# Changes to a minibinder against a ribonuclease P protein

The starting design was a 63-residue helical minibinder set against the ribonuclease P protein component from Microbacteriaceae. All structures and outcomes here were computed, with binding judged from modelled interfaces rather than measured.

Target sequence: MLPYANRVTKGDDYQAIVRRGVRVGARGITVSVREREHDDTPTRFGFIVSKRVGVAVVRNRIRRRLKAVSRELLPEVGSGFDIVYRVHPEAAELGFDDLRERARFGSLRGVRRIAAPSDADARASKSGR

Starting design: QNPPLNLTIEHMLTILSDGRKEYGEMTRDEFLNYLIRKEGFTPAQAEEIYDRLVSEAGVKFLQ

Predicted complex (target, then binder):
């Protein structure tokens, strides 16, 4: 079960994350990631499942599976992020393990891309003592 | 020593394909730069990704 503190609940937050976040495709899932204002704030997950994916029972199963995946990912992603999964029809028939791997790959890639060093930071990393 | 990446070769090919869509074909150094500056890998991780793409998947880069 994904704790309430780790859920994106407000529509305005969903819109901001989807429109302005770093976007990563993961074959049938689009993952949007943004930094929260403070890096010690709990990471939150949101879920958008296209109505074209299937009937409500199918869509609710996908949401439930993604909530379970999100709970597993919390230690790996750390704090300070908002992450929204958008599930497209191409992912409708994925098994649980495939869904998990795509969501995990997209989430970690998005977090990594946000934290990517600037040119100055990259030069400092290369010079590493 | 080979730091763990926790990525499959298929993940690495996806990252390469996305880089090529955005930047076109790349030299080795351009690809390493893409991995570090855009994808957020460490230099050691970027070198490992490059090496595995060449050795395991036969990927060719511009010279």
């Amino acid at each position: 079960m994904l704790p309430y503190a780790n859920r994106v609940t407000k529509g305005d937050d969903y819109q901001a994350i989807v429109r302005r976040g770093v976007r990563v495709g993961a074959r049938g899932i689009t993952v949007s990631v943004r930094e929260r204002e403070h890096d010690d704030t709990p990471t939150r997950f949101g879920f958008i499942v296209s109505k074209r994916v299937g009937v409500a029972v199918v869509r609710n199963r996908i949401r439930r599976r993604l909530k379970a995946v999100s709970r597993e990912l919390l230690p790996e992603v750390g704090s300070g992020f908002d992450i929204v999964y958008r599930v497209h029809p191409e992912a409708a028939e994925l098994g649980f393990d495939d869904l998990r791997e795509r969501a995990r790959f997209g989430s970690l890639r998005g977090v990594r891309r946000i934290a990517a060093p600037s040119d100055a930071d990259a030069r400092a990393s290369k010079s590493g003592r | 020593q080979n730091p763990p990446l926790n990525l499959t070769i298929e993940h690495m090919l996806t990252i390469l394909s996305d880089g090529r869509k955005e930047y076109g074909e790349m030299t080795r150094d351009e690809f390493l730069n893409y991995l570090i500056r855009k994808e957020g890998f460490t230099p050691a991780q970027a070198e490992e990704i490059y090496d595995r793409l060449v050795s395991e998947a036969g990927v060719k880069f511009l010279q």

The binder's Leu7, His11, Thr14 and Ile15 gathered around target Phe105. Asp18 and Glu39 formed salt bridges with target Arg109, Phe41 lay against target Arg112, and Arg37 paired with target Asp119.

## Asn6 to Gln, Glu39 to Trp

Changing Asn6 to Gln and Glu39 to Trp gave a far poorer predicted binder, with no reliable placement. Loop residue Asn6 had only grazed the target, but Glu39 in helix 2 had engaged target Arg109, Arg112 and Arg113. Losing an acid among these arginines was the likelier cause.

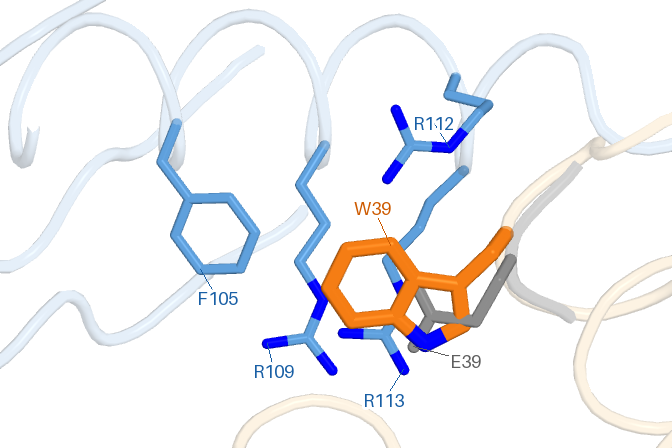
Glu39 to Trp, overlaid on the earlier pose near target Phe105, Arg109, Arg112 and Arg113, with the old side chain gray, the new orange and the target's residues blue. Only one of the repeated predictions is pictured each time, with dashes for its possible hydrogen bonds; a bond that most other predictions lack is treated as absent in the text.

## His11 to Tyr, Phe41 to Glu

With His11 to Tyr and Phe41 to Glu, the modelled interface deteriorated sharply. His11 in helix 1 had rested on target Phe105, and loop residue Phe41 on target Arg112. Either packing contact may have been disrupted, but the candidate's position was too uncertain to tell.

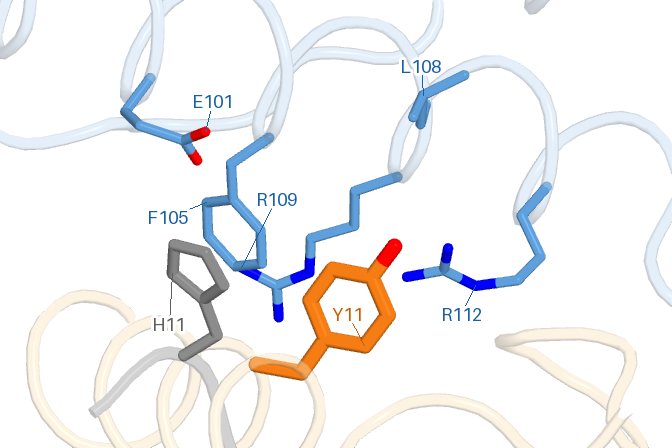
His11 to Tyr, overlaid on the earlier pose near target Glu101 and Phe105.

## Glu30 to Gln, Arg37 to Tyr

Glu30 to Gln with Arg37 to Tyr, both in helix 2, made a better predicted binder, which became the current lead. Position 30 had no stable contact either way. Position 37 traded its salt bridge with target Asp119 for packing against target Pro117. Aromatic rings sit well on proline, which may explain the gain, though neither change was tested alone.

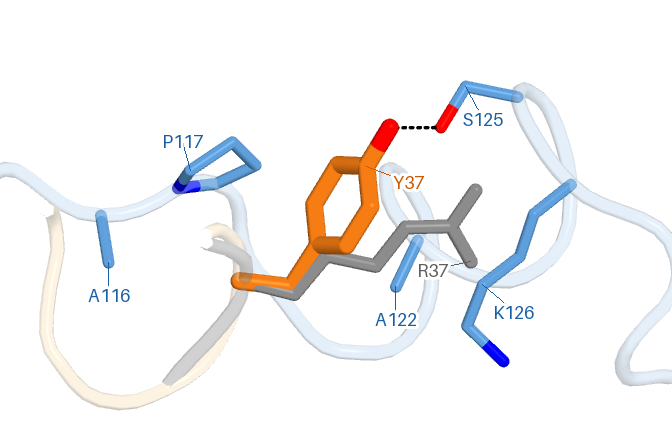
Arg37 to Tyr near target Pro117 and Ala122, with the old binder overlaid on the new pose.

## Glu10 to Met, Tyr37 to Leu

The candidate carrying Glu10 to Met and Tyr37 to Leu was much less likely to bind, by the model, and had no dependable pose. Glu10 in helix 1 had only brushed target Arg27, so removing the ring from target Pro117 seemed the greater loss.

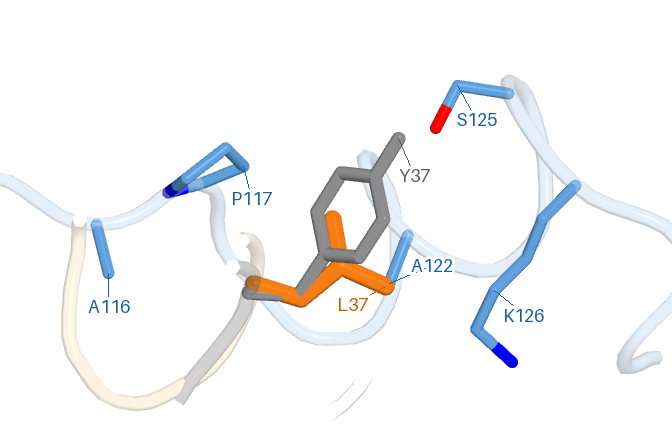
Tyr37 to Leu, overlaid on the earlier pose near target Pro117 and Ala122.

## Pro3 to Tyr, His11 to Gln, Ser17 to Glu

After Pro3 to Tyr, His11 to Gln and Ser17 to Glu, the modelled interface improved, and all three were carried forward. Gln11 lay against target Phe105 as histidine had. Positions 3, in the opening loop, and 17, in helix 1, had no lasting contact before or after, leaving the gain unexplained.

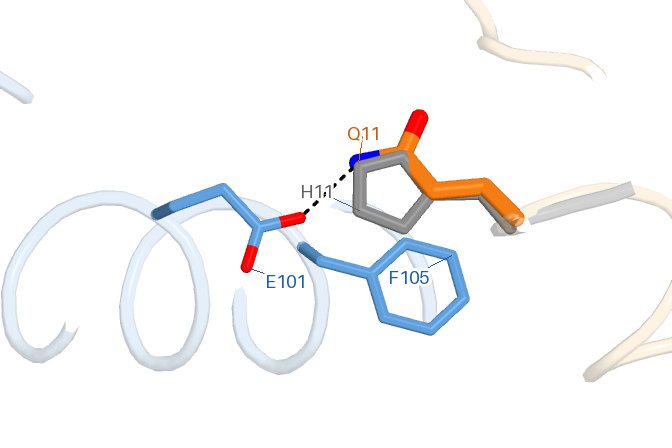
His11 to Gln beside target Glu101 and Phe105.

## Thr14 to Trp, Ile36 to Glu, Phe41 to Ala

Combining Thr14 to Trp, Ile36 to Glu and Phe41 to Ala produced a much poorer predicted binder. In a shifted pose, Trp14 kept target Phe105 and reached target Ala26, Arg27 and Arg102, while binder Glu17 paired with that same Arg27. However, position 41 let go of target Arg112, and position 36 lost its faint contact with target Ala116 and Pro117. The new contacts apparently could not offset the shift and these losses.

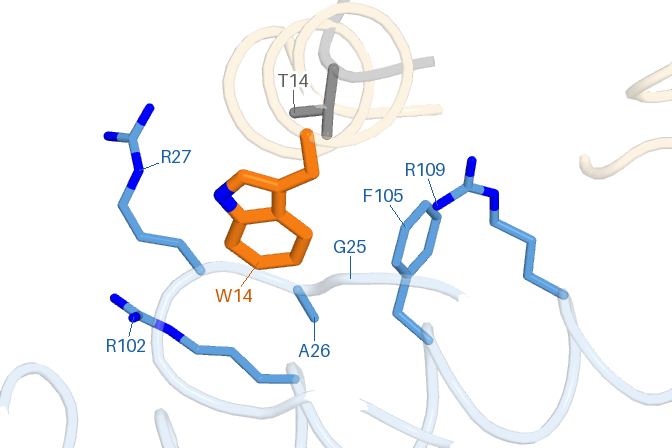
Thr14 to Trp among target Ala26, Arg27, Arg102 and Phe105.

## Gln11 to Val, Tyr37 to Val, Lys38 to Leu

Gln11 to Val, Tyr37 to Val and Lys38 to Leu made binding far less likely, by the model, which could not place the candidate reliably. Replacing Lys38 in helix 2 removed a positive charge near target Arg113. Any benefit was perhaps outweighed by short valines replacing the side chains that had met target Phe105, Pro117 and Ala122.

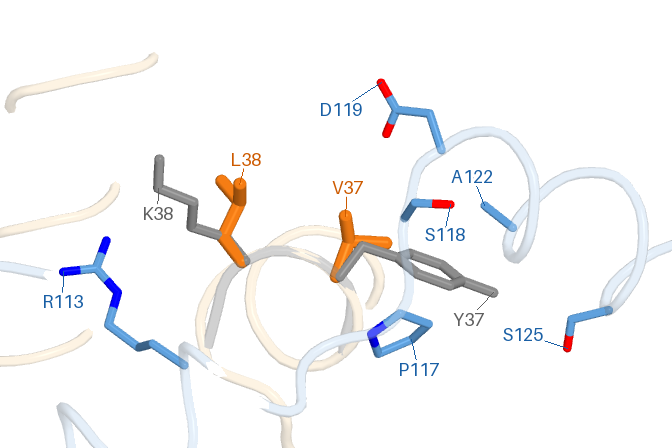
Tyr37 to Val and Lys38 to Leu, overlaid on the earlier pose near target Arg113 and Pro117.

## Tyr3 to Pro, Gln11 to Glu

Returning Tyr3 to Pro while changing Gln11 to Glu yielded a poorer predicted binder than the current lead. Position 3 still had no regular partner, and Glu11 still met target Phe105, so the contacts did not explain the decline.

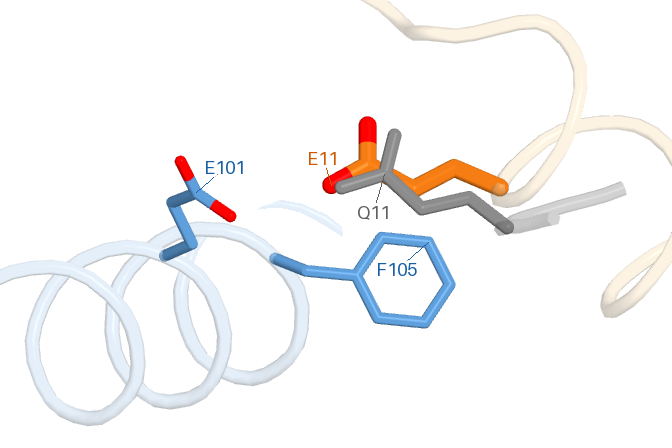
Gln11 to Glu beside target Glu101 and Phe105.

## Lys38 to Trp, Phe41 to Trp

Under Lys38 to Trp and Phe41 to Trp, the modelled interface deteriorated severely, leaving no trustworthy pose. Lys38 had been near target Arg113 and Phe41 against target Arg112. Two bulky indoles may have fitted poorly there, despite removing a charge repulsion.

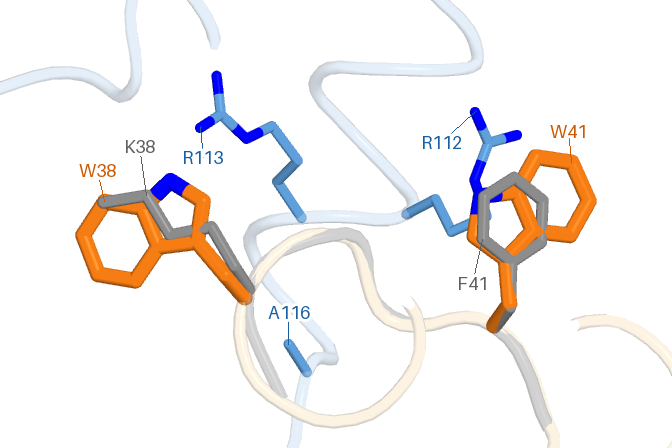
Lys38 to Trp and Phe41 to Trp, overlaid on the earlier pose near target Arg112 and Arg113.

## Ile36 to Lys, Glu39 to Gly

Ile36 to Lys plus Glu39 to Gly gave a far poorer predicted binder whose placement was uncertain. Ile36 had been peripheral, whereas Glu39 had bridged target Arg109 and Arg113. Glycine offers no charge and tends to destabilize helices, and an added lysine probably suited this basic surface badly.

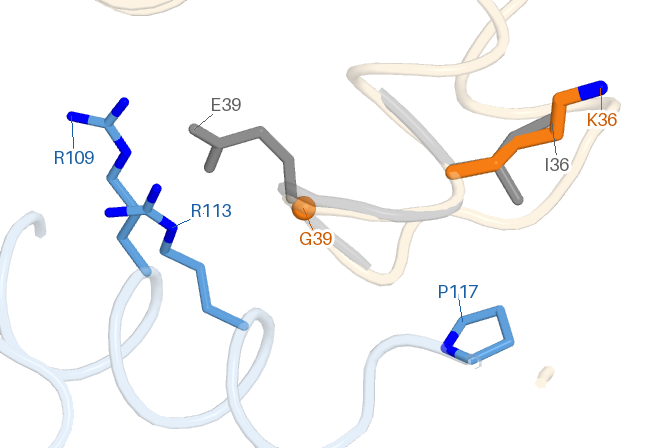
Glu39 to Gly and Ile36 to Lys, overlaid on the earlier pose near target Arg109, Arg113 and Pro117.

## Ile15 to Glu, Asp18 to Glu

With Ile15 to Glu and Asp18 to Glu in helix 1, the model found binding much less likely and settled on no clear pose. Ile15 had given target Phe105 a hydrophobic partner, a role glutamate fills poorly. Glu18 kept its charge, but its extra length may have upset the salt bridge to target Arg109.

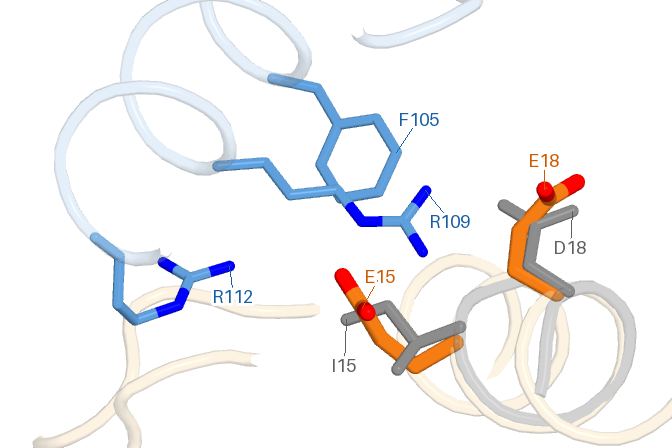
Ile15 to Glu and Asp18 to Glu, overlaid on the earlier pose near target Phe105 and Arg109.

## Asp18 to Asn, Glu39 to Ala

The candidate with Asp18 to Asn and Glu39 to Ala was a much poorer predicted binder and lacked a convincing pose. Both acids had paired with target Arg109, and Glu39 also with target Arg113, suggesting that charge pairing helped anchor the binder.

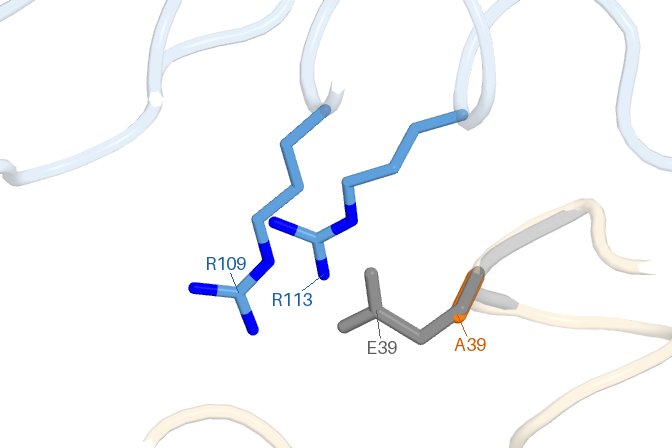
Glu39 to Ala, overlaid on the earlier pose near target Arg109 and Arg113.

## Tyr37 to Val, Gly40 to Ile

Following Tyr37 to Val and Gly40 to Ile, the modelled interface deteriorated greatly, and no reliable arrangement emerged. Valine removed the ring that had covered target Pro117 and Ala122. Gly40 had only skimmed target Arg112 and Ala116, but its loop may have needed glycine's flexibility.

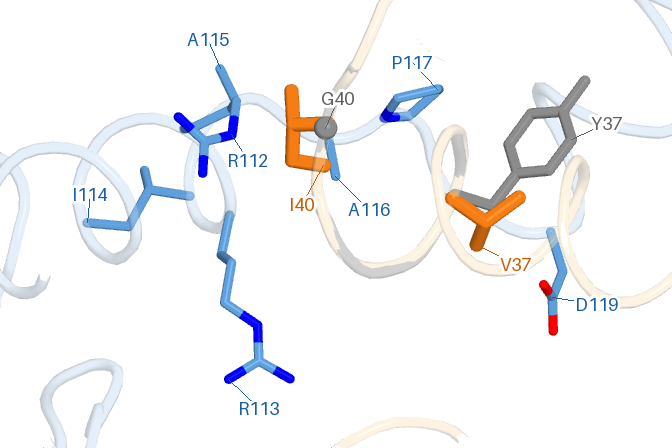
Tyr37 to Val and Gly40 to Ile, overlaid on the earlier pose near target Arg112, Ala116 and Pro117.

## Leu7 to Phe, Tyr37 to Phe

Leu7 to Phe and Tyr37 to Phe made the candidate more likely to bind, by the model, and it became the current lead. Where loop residue Leu7 had met only target Phe105, Phe7 also reached target Leu108, Arg109 and Arg112. Phe37 kept target Pro117 but not Ala122.

The pose shifted: binder Gln1 and Tyr3 gained hydrogen bonds to the target backbone at Ser79 and Val77, while Glu39 lost its backbone hydrogen bond to target Arg112. The larger ring at position 7 plausibly helped seat the opening loop, although its effect was not isolated.

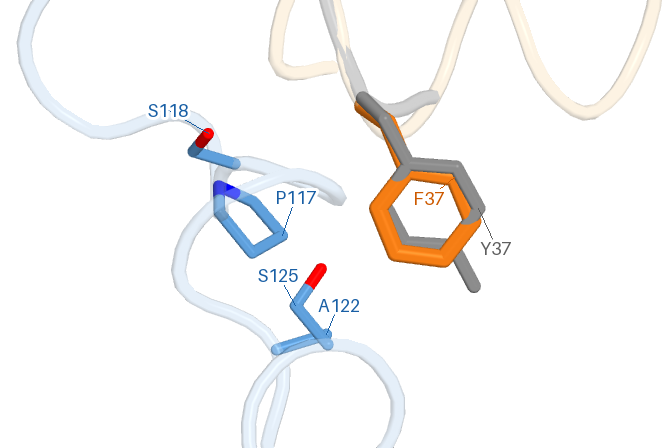
Tyr37 to Phe beside target Pro117 and Ala122.

## Phe37 to Tyr, Ser55 to Glu

Changing Phe37 to Tyr and Ser55 to Glu left a far poorer predicted binder. Tyr37 touched target Ala122 as well as Pro117, and position 55 in helix 3 remained without a steady partner. Elsewhere, binder Gln1 and Tyr3 lost their links to target Gly78, Ser79 and the Val77 backbone, which may account for the decline.

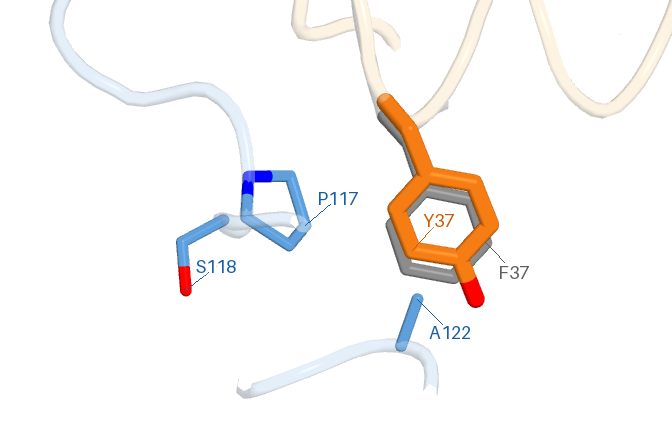
Phe37 to Tyr beside target Pro117, Ser118 and Ala122.

## Leu13 to Lys, Phe37 to Tyr

With Leu13 to Lys and Phe37 to Tyr, the modelled interface deteriorated steeply. Tyr37 spread from target Pro117 to Asp121 and Ala122, yet binder Gln1 lost its packing against target Gly78. Position 13 in helix 1 had no stable target contact either way. Tyrosine may have suited the shifted pose less well, or lysine may have disturbed the binder's fold.

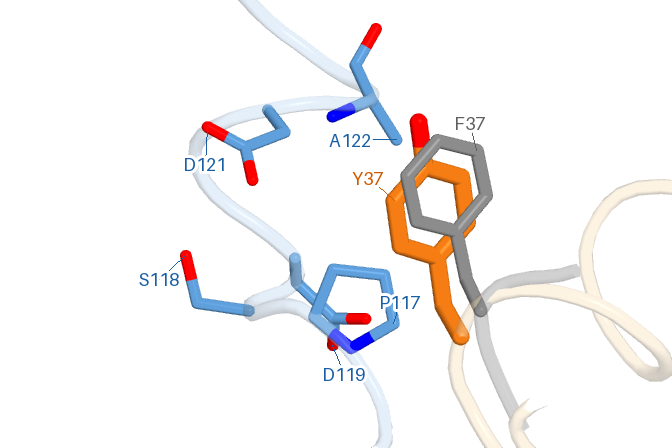
Phe37 to Tyr beside target Pro117, Asp121 and Ala122.

## The final design and what the target favored

The best design came from the Leu7 to Phe and Tyr37 to Phe candidate, and also carried Tyr3, Gln11, Glu17 and Gln30. It was a far better predicted binder than the start, with a confidently modelled interface.

Final sequence: QNYPLNFTIEQMLTILEDGRKEYGEMTRDQFLNYLIFKEGFTPAQAEEIYDRLVSEAGVKFLQ

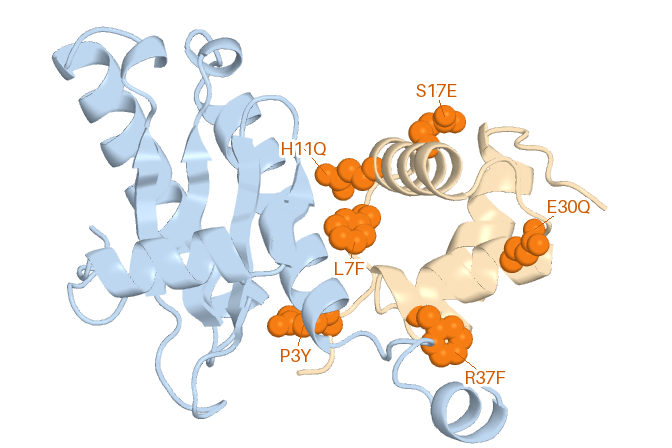
The final complex, with the target pale blue, the binder pale orange and side chains differing from the start as orange spheres.

The predictions favored uncharged packing around target Phe105, supplied by binder Phe7, Gln11, Thr14 and Ile15. They also favored acids at binder positions 18 and 39 facing target Arg109 and Arg113, and phenylalanines at 37 and 41 against target Pro117 and Arg112, respectively. Binder Gln1 and Tyr3 extended the interface through hydrogen bonds to the target backbone.

Because changes came in groups, advice on single positions is inferred. The models argued against removing the two acids, charging positions 11 or 15, placing leucine or valine at 37, replacing Gly40 or Phe41, and putting tryptophan at 14 or 38.